Client: The target is small ribosomal subunit protein bS20 from Anaplasma marginale: MPNHSSAKKMVRVIKERTFSNRVRKSRVRNSVKKFLAVLESKGHLEDAVTAFRAAESNIHKCVNKGVMHRNTAARKVKSLAAKLKAFDLSLQGTST

The starting design is a nanobody: QVQLAESGGGLVQAGGSLRLSCAASGRTKDIVSMGWFRQAPGKERDFVAGIILYVGLPYYADSVKGRFTITRDNYKNTLYLQMDSLKPEDTAVYYCKGHLLASRGEEADFVWGQGTLVTVSS

The predicted pose of the binder on its target:
């Protein structure tokens, strides 16, 4: 049976990790939302690239902290990258 | 101001390989993405391959996937298109295109090279 001091420390560490993980997931969600908004509003490619890099960075941070599986992160980044490629191509077709 | 100059076109037998180059000069930091387009006689200019420079993200038309490779040398400001397993239907004038930064409230700006002819014989 763990001593009382050890059990109290473990509960506090778990609570702090749970909150930090929630913040990390929220940053991913918000940066992906911003990226998609740039695409939807037909913003400039450079803004879309900046937003993509922010989302990618937040996703990698989740992997590094064990919040997201590497394979899940790879699929998410691939999906965002596909949207960025399609956006670039669509802008190139608007003038000759 | 940005200028693009293509080179490396020529005559090649079907199944052969060719490497195109596109040298960028001037305000090259204004380039956000670059790509290759081609125009066969009597046809519209079609997308071949592109790359988004800051993320190094290449993408291809379905007709060239697995046969063509786009790469860039950032230090030389040169875009390459390695074309392998060439087919007669790849015959076209190949154009390099740059997608440039735009100021807030301005339209996106593009620049084209002069083109380089690729002929693939049977």

How does it sit?

Consultant: Every structure and outcome here is a computed prediction, with nothing measured in an assay. Numbering runs sequentially along each chain.

The nanobody covers a mostly helical patch. Its V32, L101 and A102 meet the target's H44 to E46, while CDR2 lies across the target's V49, F52, R53 and A81 to D88. The binder's S33, Y59 and H99 all hydrogen-bond to the target's D88. Framework and CDR3 residues reach the target's L89 to T96. The best design so far is our reference.

Client: Is the A102→V variant predicted to be the better binder?

Consultant: No, it is predicted worse. In CDR3, alanine rests against the target's H44, and its backbone hydrogen-bonds to the target's E46. Valine keeps the packing but loses the bond, perhaps because its branching shifts the loop.

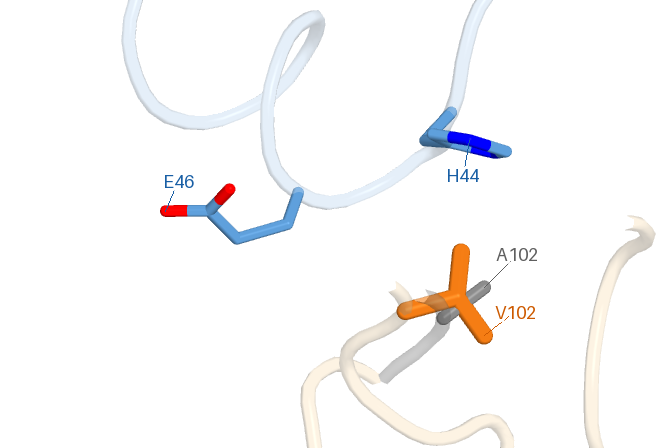
A102→V beside the target's H44 and E46, with the old side chain gray, the new one orange and target residues blue. Here and below, any dashes link polar atoms that lie close in one sampled model; some don't hold up in repeat predictions, and the text doesn't count them.

Client: Compare R104→S with the reference: which is expected to bind more tightly?

Consultant: Neither; they look equivalent. This CDR3 position makes no steady target contact as arginine or serine, which probably explains why the charge is dispensable.

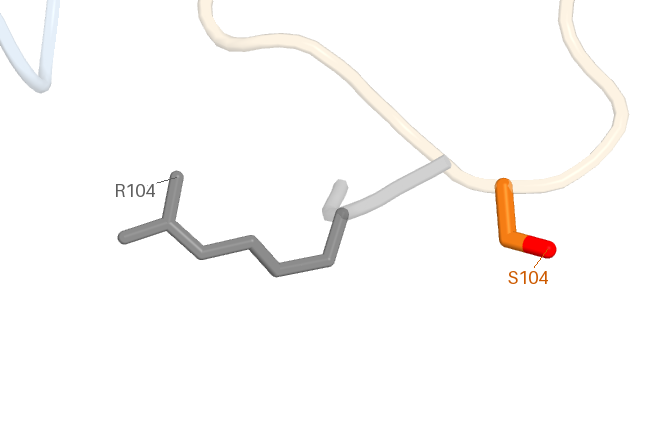
R104→S, with the old binder laid onto the new pose and no target residue close enough to draw.

Client: With S33→T, does the binder become less sticky?

Consultant: Yes, it is predicted to be far less sticky. The CDR1 serine hydrogen-bonds to the target's D88, whereas the variant has no reliable placement on the target. Threonine retains a hydroxyl, so I suspect its extra methyl crowds a tight spot.

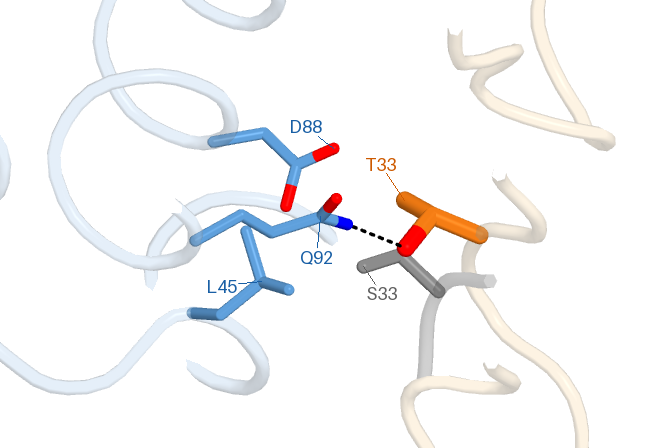
S33→T with the target's L45, D88 and Q92.

Client: How would you describe the impact of Y59→W on binding?

Consultant: Strongly negative, by prediction. This CDR2 tyrosine lies against the target's K85 and D88 and hydrogen-bonds to D88. With tryptophan, no trustworthy pose emerges. The larger ring lacks the hydroxyl and may not fit.

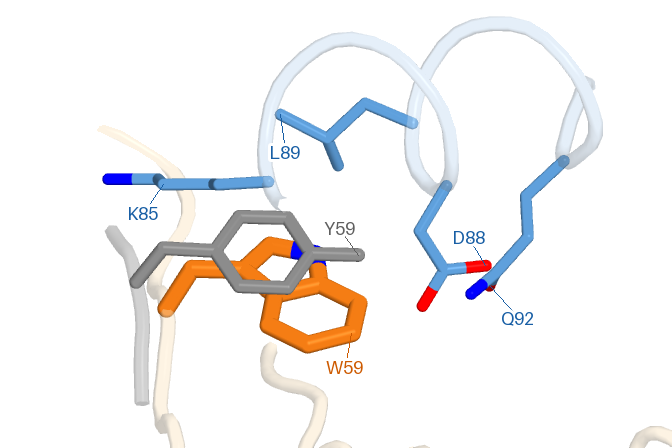
Y59→W with the target's K85, D88, L89 and Q92.

Client: Is I52→K predicted to bind better?

Consultant: No, far worse. The CDR2 isoleucine nestles against the target's L84 and D88, and the lysine variant cannot be placed with confidence. Despite the nearby acid, burying a charge against leucine is probably too costly.

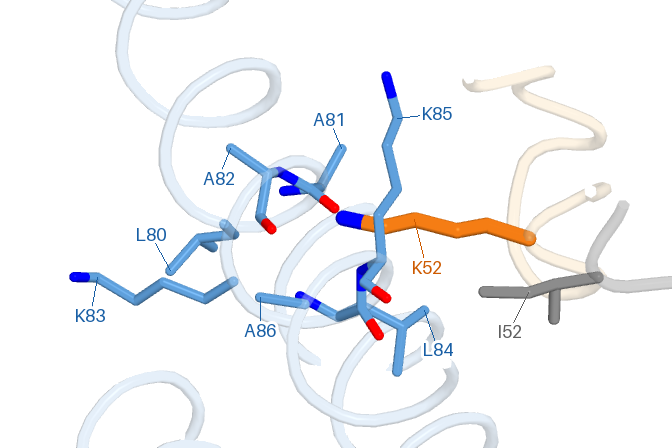
I52→K laid onto the earlier design's pose, with the target's L80 through A86.

Client: Which should bind more tightly, S103→H or the reference?

Consultant: Neither, in the prediction. The CDR3 serine has no lasting target contact, and histidine only grazes the target's H44, apparently too lightly to matter.

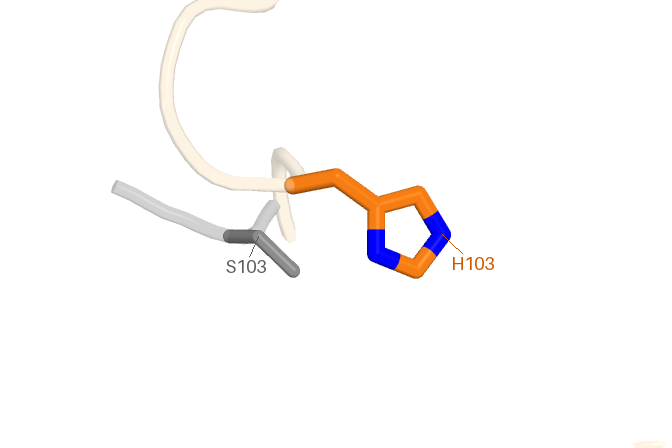
S103→H, with no target residue near enough to show.

Client: Does Y59→N make the binder less sticky?

Consultant: Yes, it is predicted less sticky. Asparagine still touches the target's K85 but loses both the packing and the hydrogen bond with D88. Together with the tryptophan trial, this suggests the site needs tyrosine's particular shape and hydroxyl reach.

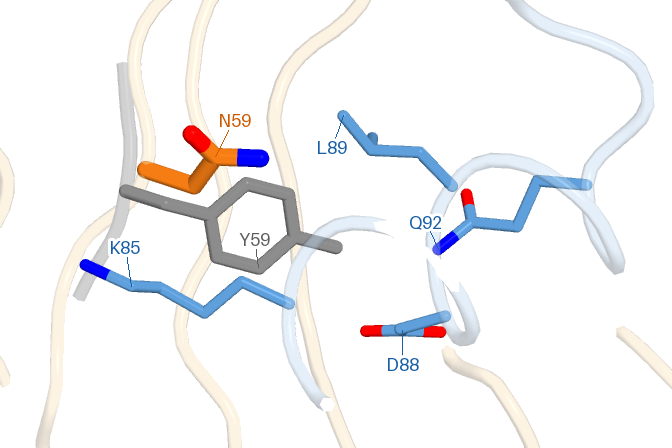
Y59→N with the target's K85, D88, L89 and Q92.

Client: What impact does L101→R have?

Consultant: Positive, most likely, and this predicted gain makes it the reference. Both side chains lie against the target's E46 from CDR3. A positive charge plausibly suits that acid better than leucine does, though no salt bridge appears in this trial. The binder's W112 loses contact with the target's T96, as it also does in the R104→S and S103→H trials without evident cost.

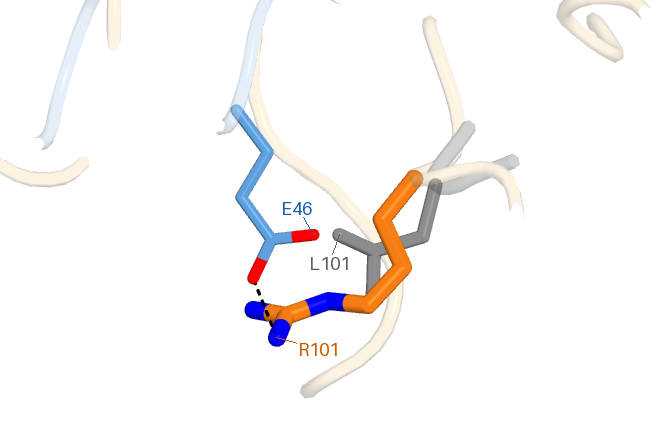
L101→R beside the target's E46.

Client: On that background, is Y54→R predicted to be the better binder?

Consultant: Yes, predicted better, so it is carried forward. In the reference, this CDR2 tyrosine only brushes the target's V49 and R53. Arginine packs against V49 and hydrogen-bonds to the target's T50. Those gains seem to outweigh both the like charge of the target's R53 nearby and the loss of the binder's V55 contact with it.

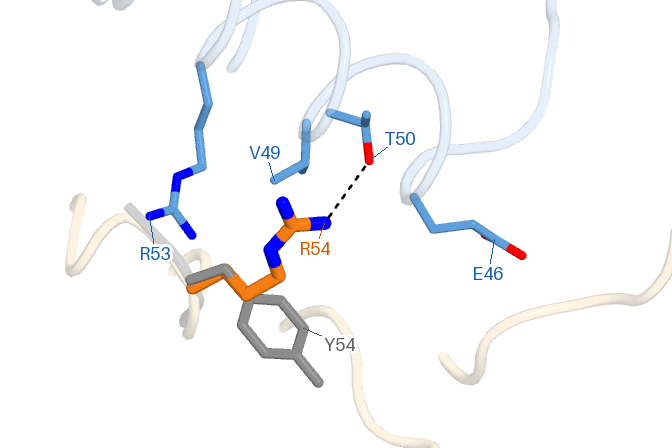
Y54→R with the target's E46, V49, T50 and R53.

Client: Compare H99→I with the reference: which is expected to hold more tightly?

Consultant: Neither; they look equivalent. The CDR3 histidine sits against the target's L45 and L91 and hydrogen-bonds to D88. Isoleucine gives up that bond, keeps both leucines and adds the target's Q92, while the binder's Y59 gains a hydrogen bond to the target's L89 backbone. The changes may balance out. Histidine stays.

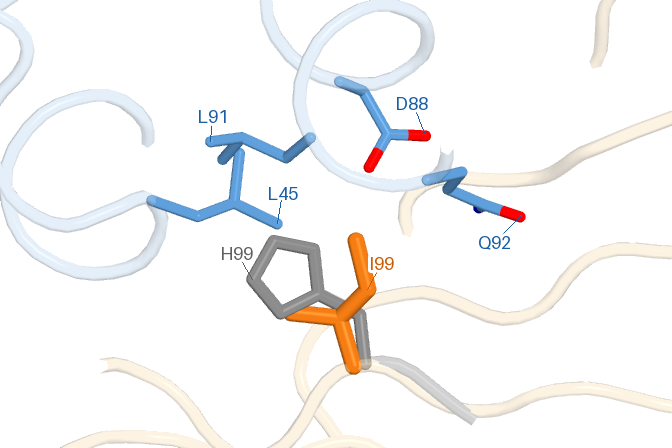
H99→I with the target's L45, D88, L91 and Q92.

Client: With S103→P, does the binder lose stickiness?

Consultant: No, it is predicted equally sticky. Serine and proline each just skim the target's H44. The binder's R101 gains a salt bridge to the target's E46 as its A102 loses the backbone bond there, possibly an even trade.

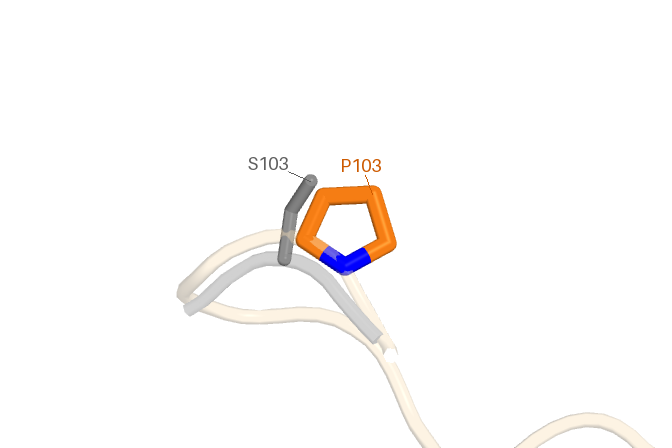
S103→P, with no target residue within drawing range.

Client: How would you describe the impact of E106→A?

Consultant: Negligible, according to the prediction. This CDR3 glutamate hydrogen-bonds through its backbone to the target's H44, which alanine hardly touches. Neither that bond nor the acidic side chain seems essential.

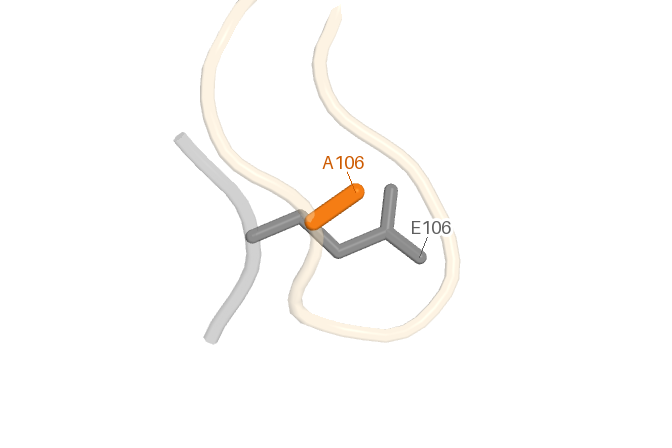
E106→A, with no target residue close enough to appear.

Client: Is V32→I predicted to bind better?

Consultant: No, predicted comparable. Either CDR1 side chain rests on the target's L45 and E46, so the added carbon finds no new partner. Again the binder's R101 gains the E46 salt bridge while A102 loses its backbone bond.

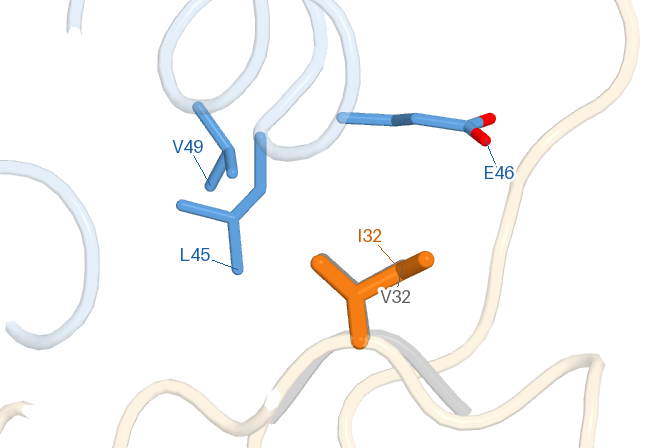
V32→I with the target's L45, E46 and V49.

Client: Which is expected to bind more tightly, P58→T or the reference?

Consultant: The P58→T variant, which becomes the reference. The CDR2 proline is scarcely in contact with the target's K85, whereas threonine forms a backbone hydrogen bond to it. Removing proline's ring frees the backbone and may let the loop settle closer. The binder's V55 also regains the target's R53, although its H99 loses the bond to D88.

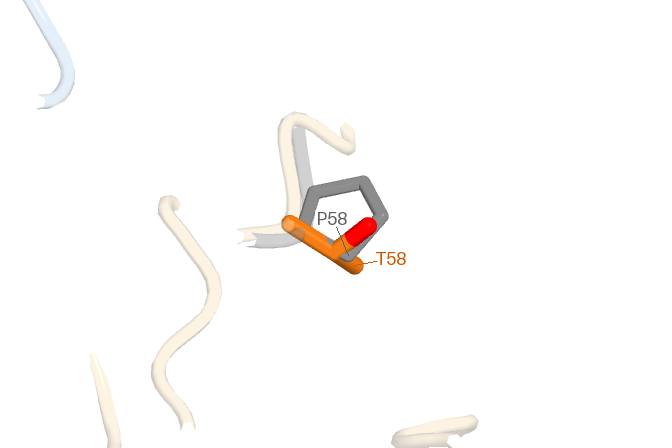
P58→T, with no target residue drawn at this range.

Client: Does F110→K make the binder less sticky?

Consultant: No, equally sticky in the prediction. The CDR3 phenylalanine now only grazes the target's L91 and Q92. Lysine hydrogen-bonds to the L91 backbone and packs against Q92, but the binder's E106 loses its bond to the target's H44. The contacts do not clearly explain the lack of gain.

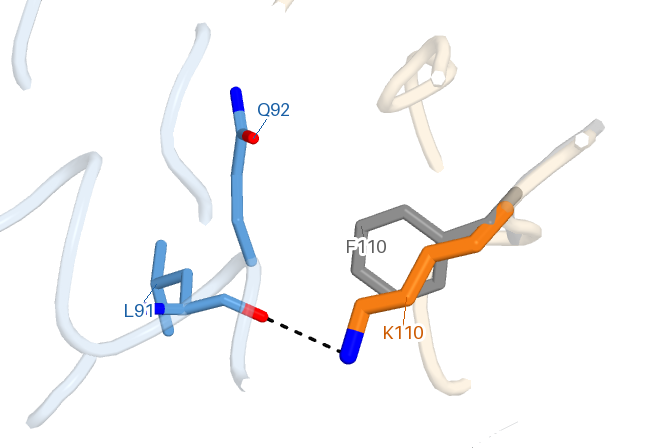
F110→K with the target's L91 and Q92.

Client: What is the impact of V32→I now that T58 is present?

Consultant: Most likely negligible again, as modelled. Isoleucine covers the target's L45 and E46 just as valine does. The binder's H99 recovers its bond to the target's D88 and K97 touches the target's Q92, while Y59 slips off the target's L89. Valine stays.

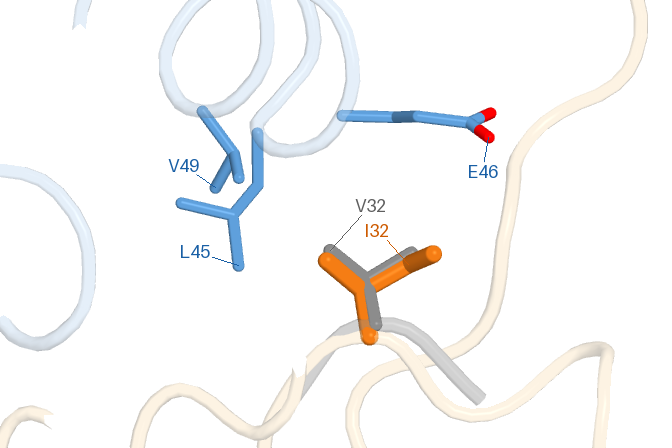
V32→I on the T58 background, with the target's L45, E46 and V49.

Client: Which design comes out best overall?

Consultant: The one carrying Y54→R + P58→T + L101→R. It has a confidently modelled interface and is predicted to bind far better than the start.

Its sequence is: QVQLAESGGGLVQAGGSLRLSCAASGRTKDIVSMGWFRQAPGKERDFVAGIILRVGLTYYADSVKGRFTITRDNYKNTLYLQMDSLKPEDTAVYYCKGHLRASRGEEADFVWGQGTLVTVSS

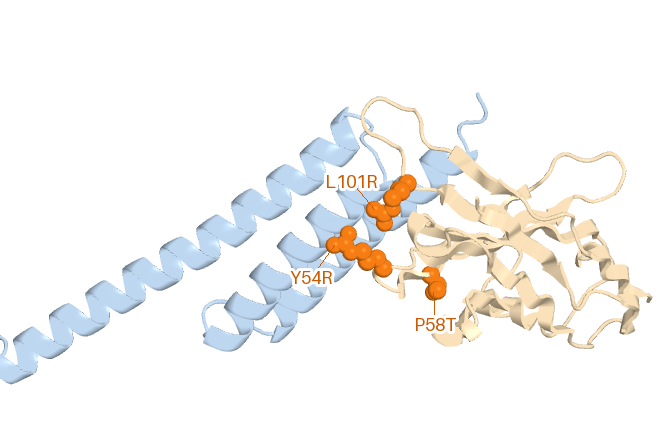
The whole final complex, with the target pale blue, the binder pale orange and the side chains that differ from the start as orange spheres.

Client: So what does this target want from a binder?

Consultant: The predictions favor preserving the cluster around the target's D88: a small serine at binder position 33, a hydrophobic isoleucine at 52 against the target's L84, and tyrosine at 59 spanning the target's K85 and D88. Binder position 99 can be histidine or isoleucine, both covering the target's L45 and L91.

Around that core, they favor arginine at 101 beside the target's E46, arginine at 54 reaching the target's V49 and T50, and threonine at 58, with its backbone bonded to the target's K85. Binder positions 32, 103, 104, 106 and 110 tolerate the swaps tried without a predicted gain.

They argue against extra bulk at binder positions 33 and 102, a positive charge at 52, and replacing the tyrosine at 59 with either a larger ring or a short amide.